A phenylalanine near the end of a helix, followed by a loop bearing an aspartate, marked the site studied on the target, an L-asparaginase-like protein from Diadema antillarum. All complexes were modelled, and every binding outcome was a prediction drawn from those models.

Target sequence: METKETPKILVIYTGGTIGMKKVNGVLVPVKHYLPDFISKTPTVYGKPADSIEGLSTFDLINQDGSHILYSMLEWECIKDSSNIAAADWVHMAEDILRYYSVFNGFVILHGTDTMAYTASALSFMLDNLSKPVVITGSQIPLSEFRSDGENNMLGALAMASYSRPEDGLVIAEVRRRRKVVIIIDTEYI

Starting design, a 92-residue minibinder: RELRINPERLDLVVEFGKQLLQAIESQGDRRNFRFTSNAEDEDGDEFDFTVDQRLLPDDAGDDDDDDDLRENLEEELEAFEDRIREFKRRFR

A model of the two together, with the target as the first chain:
Amino acid sequence: METKETPKILVIYTGGTIGMKKVNGVLVPVKHYLPDFISKTPTVYGKPADSIEGLSTFDLINQDGSHILYSMLEWECIKDSSNIAAADWVHMAEDILRYYSVFNGFVILHGTDTMAYTASALSFMLDNLSKPVVITGSQIPLSEFRSDGENNMLGALAMASYSRPEDGLVIAEVRRRRKVVIIIDTEYI
Amino acid sequence: RELRINPERLDLVVEFGKQLLQAIESQGDRRNFRFTSNAEDEDGDEFDFTVDQRLLPDDAGDDDDDDDLRENLEEELEAFEDRIREFKRRFR
Repeated sequence: METKETPKILVIYTGGTIGMKKVNGVLVPVKHYLPDFISKTPTVYGKPADSIEGLSTFDLINQDGSHILYSMLEWECIKDSSNIAAADWVHMAEDILRYYSVFNGFVILHGTDTMAYTASALSFMLDNLSKPVVITGSQIPLSEFRSDGENNMLGALAMASYSRPEDGLVIAEVRRRRKVVIIIDTEYI
Repeated sequence: RELRINPERLDLVVEFGKQLLQAIESQGDRRNFRFTSNAEDEDGDEFDFTVDQRLLPDDAGDDDDDDDLRENLEEELEAFEDRIREFKRRFR
């Protein structure tokens, strides 16, 4: 078996509507809710697989038969994107650095309000980045009817699995009515 | 060529946001955007940074969508400038 055959993607869940639960008509972050929801929907998000670095891992099979292994890293304190601070950007960069040798690419699940600024902050902070980092989120939680999060998350996983040496940061953002895609080339950063 | 973290570069977030807003506002049917930091800041280094404009919305471009995007980014840019100032104050 060749080591570059199945890409390994780390999904860092930092916050945002994508992982929230609706409680009494209000969307709230609930610890472990998102990984639990994913694990109960294997036909969409992949079947459980052997852990990587102690992280819950899933084997997602695309329609073309290709495999993506991805692991979930859930932040201890899940953030509303309007409350993201520079220390949180440093925290994201440190997570990427910590797991950099193990994973082929990274997806950050993030609130949509400020993800463009998180993308630029990571692009400026991560020197010599050579693996894709994709930031995505949703307007409607994954667990809700007609969520935009399913396509966004699956799209981000596919995008992050496209491994190109010397590639810079790749950013995907999908808004409800329009799509804004910002990809930041980190050749100089 | 090890991956490294340079948090001192966070000052560029505000300048990037300003240039992105300008590019969104000034591009007609064609989306070309190149971010260049003109700041020779405390490190004395000049930074060049390129955003591939093919990845900006072709038609962000529905007029309403452009206005919404601009207003959102402008508001968040002001908030981030304050947060970056606060971050730097704590780590002087």

The binder's N-terminal loop lay along target residues Met125 to Leu129, its first helix covered the target's Phe124, and its second helix faced Tyr117 and Trp89. Each mutant carried substitutions in the binder and was compared with the working design, the best to that point.

For F47L+R83L, the prediction was weaker binding. Phe47, on the binder's second strand, had grazed target Tyr188, while Arg83, on its second helix, had hydrogen-bonded to the backbone of target Ser82 and Ile84. Leucine could not make those side-chain bonds, but the mutant gave no reliable model in which to check this explanation.

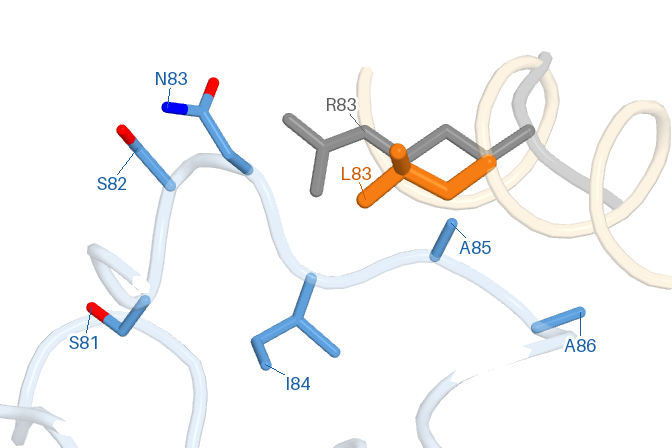
R83L near target Ser82, Ile84 and Ala85, with the old side chain gray, the new one orange and target residues blue. In every panel, a dashed line is a polar contact in that particular model; the discussion ignores those that don't recur across predictions.

The V13F+F49V mutant was expected to bind far more avidly, and became the working design. In the first helix, Phe13 kept valine's contacts with target Trp89, Ala121 and Phe124 and added Ser120. On the second strand, Val49 retained Phe124 but gave up Ser123. The binder shifted, bringing its Leu20 against target Tyr117. The new ring plausibly filled the space between the target's aromatics better, although the smaller strand residue may have shared the credit.

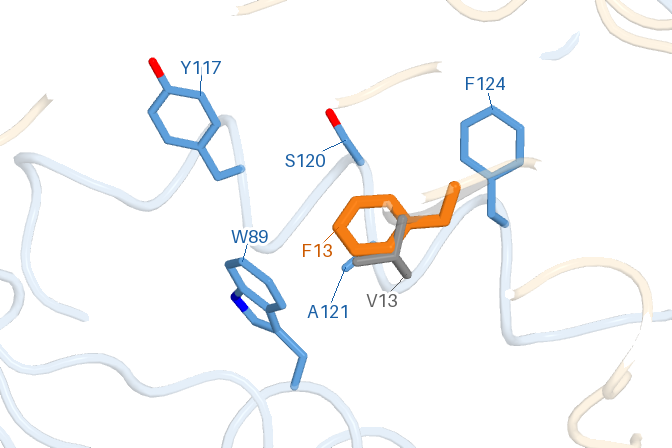
V13F among target Trp89, Ser120, Ala121 and Phe124.

With Q53Y+F80Y, computed affinity was far lower. Gln53, on the second strand, had only skirted the target, and Phe80, on the second helix, had rested on target Ala86. An added hydroxyl may have suited that nonpolar surface poorly, but no dependable pose emerged.

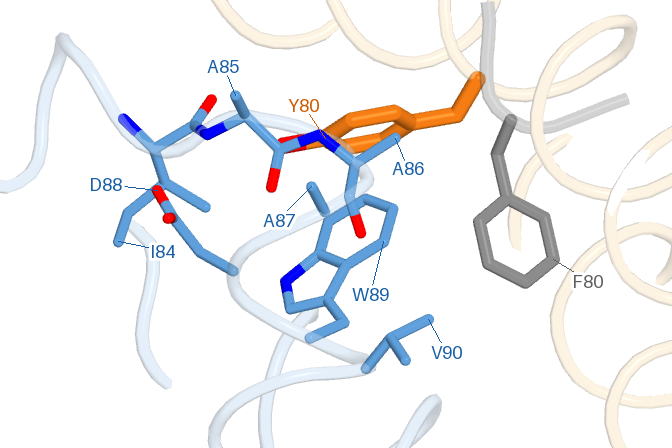
F80Y near target Ala86, Trp89 and Val90.

A39F+D48N was predicted to bind less well. Phe39, on the first strand, pressed on target Phe124, which alanine had scarcely reached. Asn48, on the second, exchanged a contact with target Thr186 for one with Ile189 and a backbone hydrogen bond to Glu187. These added contacts did not explain the decline.

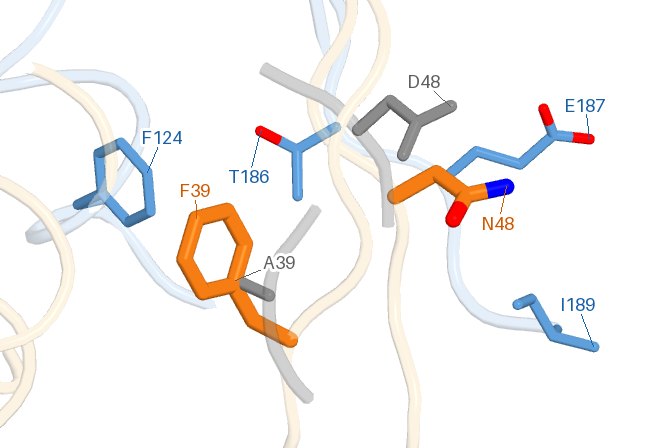
D48N and A39F with target Phe124, Glu187 and Ile189.

The prediction for R4Q+F16L was a steep fall in binding. Arg4, in the N-terminal loop, had formed a salt bridge with target Asp127, and Phe16, in the first helix, had covered Ser120 and Phe124. Losing either the charge or the ring could have been responsible; the mutant could not be placed with confidence.

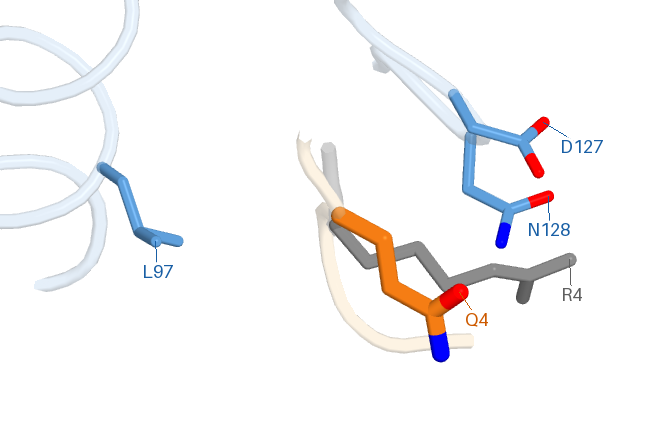
R4Q beside target Asp127 and Asn128.

G17A+N72R was predicted to bind more avidly, and both substitutions were carried forward. Ala17 brushed target Tyr117, where glycine had made no steady contact, and may have stabilized the first helix. Arg72, in the second helix, preserved asparagine's hydrogen bond to the backbone of target Ser82, and its longer chain also lay against Asn83. The binder's Leu77 and Phe80 gained contact with target Trp89, and Phe80 with Val90.

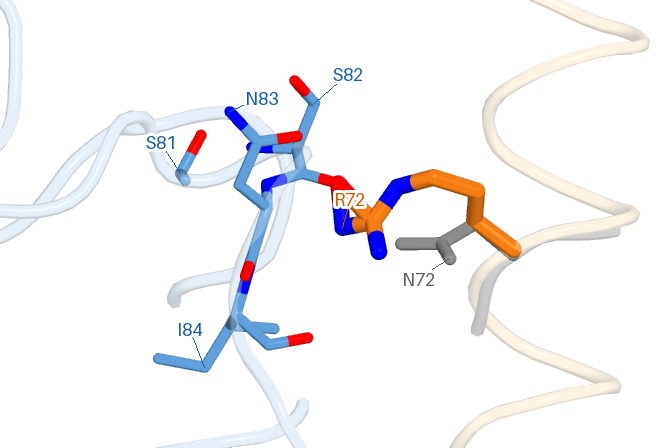
N72R beside target Ser82 and Asn83.

D48N+R83S had a much lower modelled affinity. Asn48 again bonded to the backbone of target Glu187, while Ser83, replacing an arginine now only grazing the target, bonded to that of Ala86. However, the binder shifted and its Asn6 lost a hydrogen bond to target Asp127, suggesting that peripheral gains had displaced more valuable contacts.

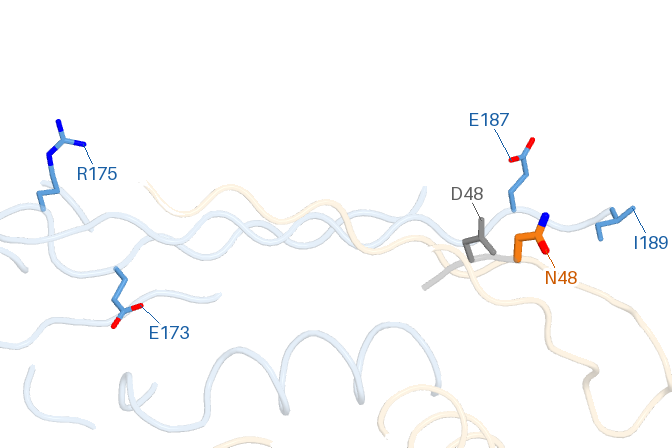
D48N near target Glu187 and Ile189.

F47R+D52V came out with far worse predicted binding. Phe47 had by now settled against target Phe124, and arginine traded that packing for a salt bridge with Asp127. Position 52, on the same strand, stayed at the margin near target Ile182. An exposed ion pair was probably poor compensation for aromatic packing.

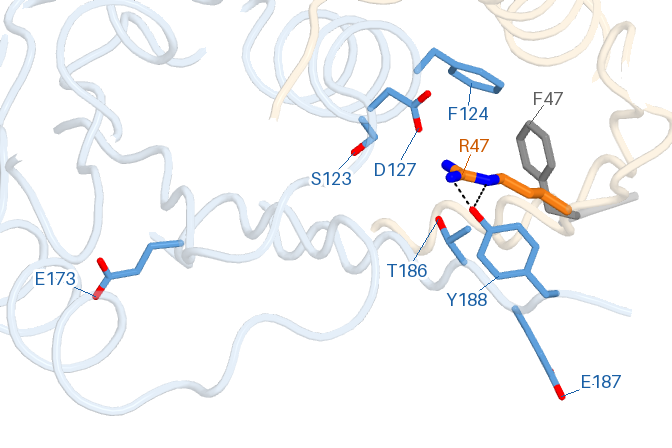
F47R near target Phe124 and Asp127.

For R31I+L56M, predicted binding dropped sharply. Both binder loop residues had lightly touched target Gln139, and neither replacement held a steady contact. The second helix also lost packing against target Trp89, Val90 and Glu94, so the effect may have been indirect.

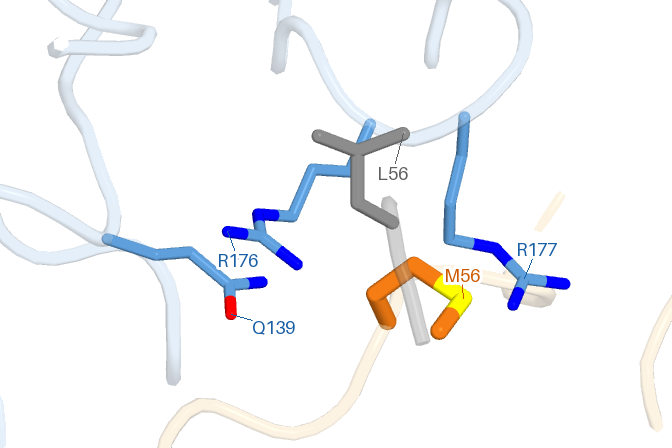
L56M near target Gln139, Arg176 and Arg177.

The I5K+R30H mutant was expected to bind far less avidly. Ile5 had packed against target Ala93, Glu94 and Leu97, whereas Arg30, in a later loop, had no steady partner. No trustworthy pose was obtained, but lysine seemed ill suited to this largely nonpolar patch, despite the nearby glutamate.

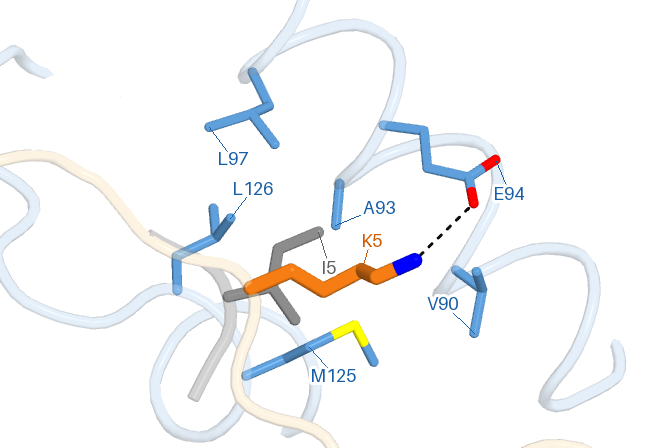
I5K against target Ala93, Glu94 and Leu97.

With A39F+D52V, computed affinity was about the same, and the working design was retained. Ala39 already reached target Phe124, as did its replacement, and Val52 only skimmed Val181 to Ile183. This tolerance suggested, without proving, that F47R had been the costly partner of D52V earlier.

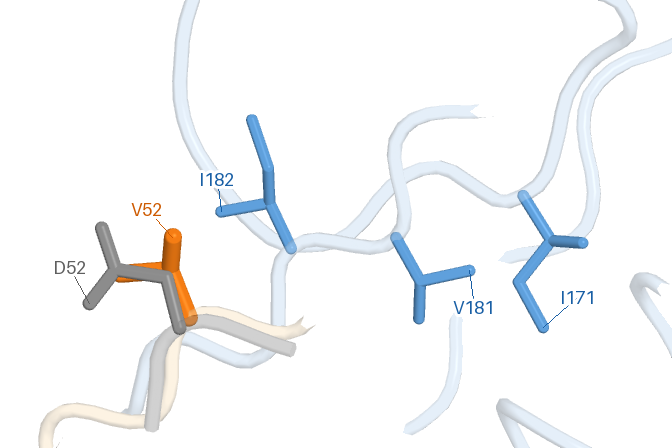
D52V near target Val181 and Ile182.

D52I+F80S was predicted to bind much more weakly. Ile52 remained marginal, like the aspartate. Phe80 had spanned target Ala86, Trp89 and Val90, but serine merely grazed Ala86. The binder shifted and its Asn6 lost hold of target Asp127, consistent with the ring having anchored the second helix.

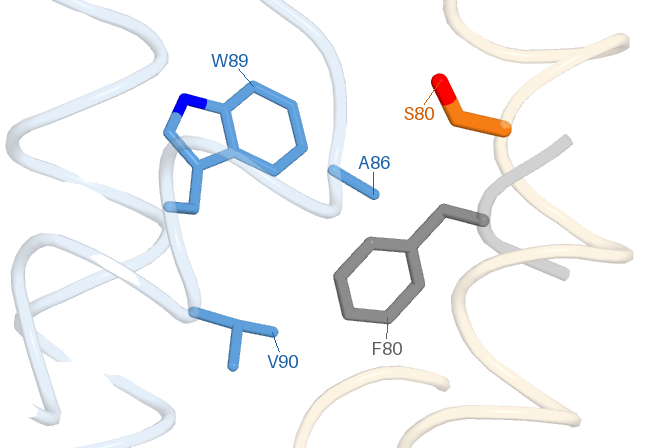
F80S facing target Ala86, Trp89 and Val90.

The prediction for L3Y+A17R was a large loss of binding. Leu3 had nestled among target Leu97, Tyr100, Leu126 and Leu129, and Ala17 had sat close to Tyr117. Either bulkier replacement might have crowded the interface, though there was no credible pose to show it.

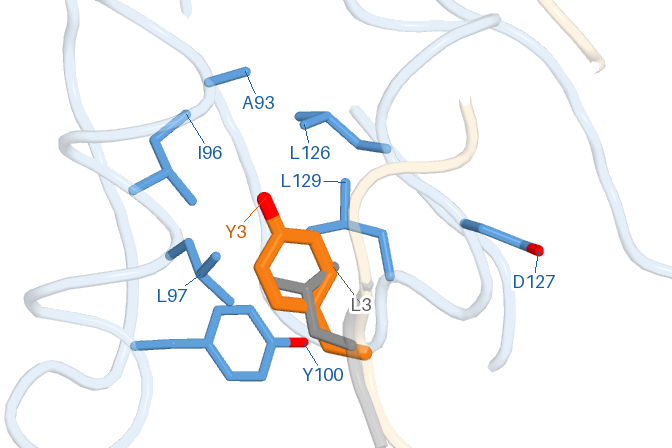
L3Y among target Leu97, Tyr100, Leu126 and Leu129.

D48K+L73F was expected to bind less avidly. Lys48 formed a salt bridge with target Glu187, where aspartate had no steady contact. In the second helix, Phe73 kept target Tyr117 but exchanged Thr114 for Trp89. The binder's Leu77 lost Trp89 and its Phe80 lost Val90, as though the larger ring had pushed them aside.

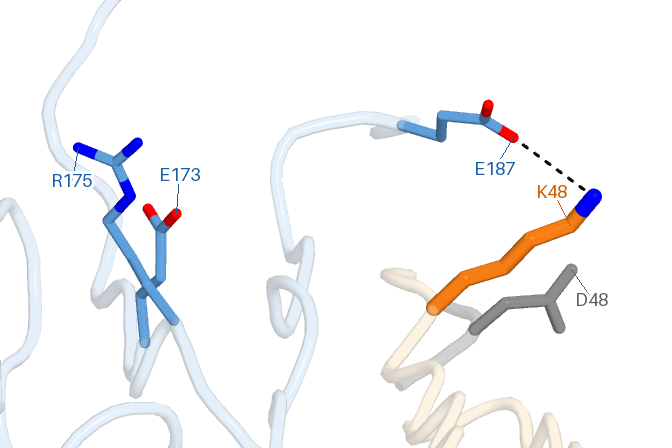
D48K near target Arg175 and Glu187.

D52K+L56W had a far lower modelled affinity. Both previously marginal positions engaged the target, Lys52 through a backbone hydrogen bond to Ile183 and Trp56 by lying against Arg178 and Lys179. Meanwhile, the binder's Arg72 lost its bond to target Ser82 and its Phe80 left Val90, apparently an unfavorable exchange.

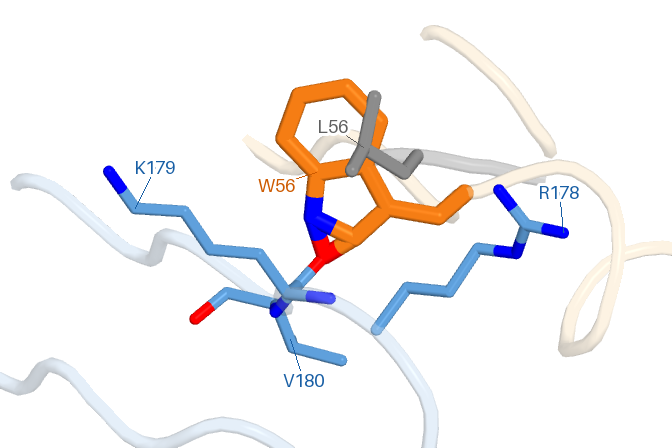
L56W beside target Arg178 and Lys179.

For R31Y+R72K, computed binding was far worse. Arg31 had only brushed target Gln139, whereas Arg72 had engaged Ser82 and Asn83. Lysine kept the charge but lacked the broad hydrogen-bonding group of arginine; without a reliable pose, neither substitution could be singled out.

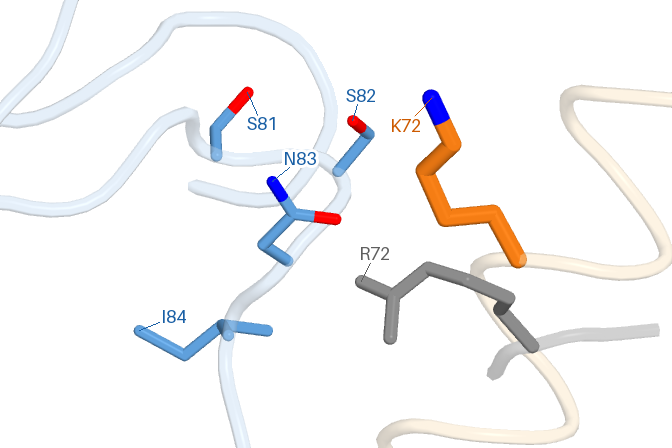
R72K near target Ser82 and Asn83.

The best design overall thus combined V13F+F49V+G17A+N72R. It had a confidently modelled interface and was predicted to bind far better than the starting design.

Final design: RELRINPERLDLFVEFAKQLLQAIESQGDRRNFRFTSNAEDEDGDEFDVTVDQRLLPDDAGDDDDDDDLRERLEEELEAFEDRIREFKRRFR

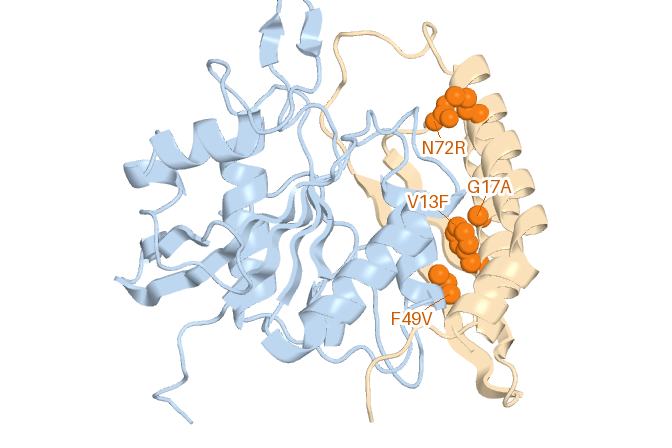
The final complex, with the target pale blue, the binder pale orange and side chains differing from the start shown as orange spheres.

Taken together, the predictions favored a hydrophobic cluster around target Phe124 and Trp89: phenylalanines at binder positions 13, 16, 47 and 80, supported by valine at 49 and leucine at 77. Against target Tyr117 they favored leucines at 20 and 73, with a small alanine at 17. In the N-terminal loop, aliphatic Leu3 and Ile5 suited the patch around target Leu97. Polar residues secured the edges, with binder Arg4, Asn6 and Arg9 meeting target Asp127, and Arg72 bonding to the backbone of Ser82.

Because substitutions came in pairs, these assignments remained inferences. The predictions argued against placing polar or charged groups at the hydrophobic anchors, putting bulkier side chains at binder positions 3, 17 or 73, and adding contacts with the target's C-terminal segment, which repeatedly accompanied weaker predicted binding.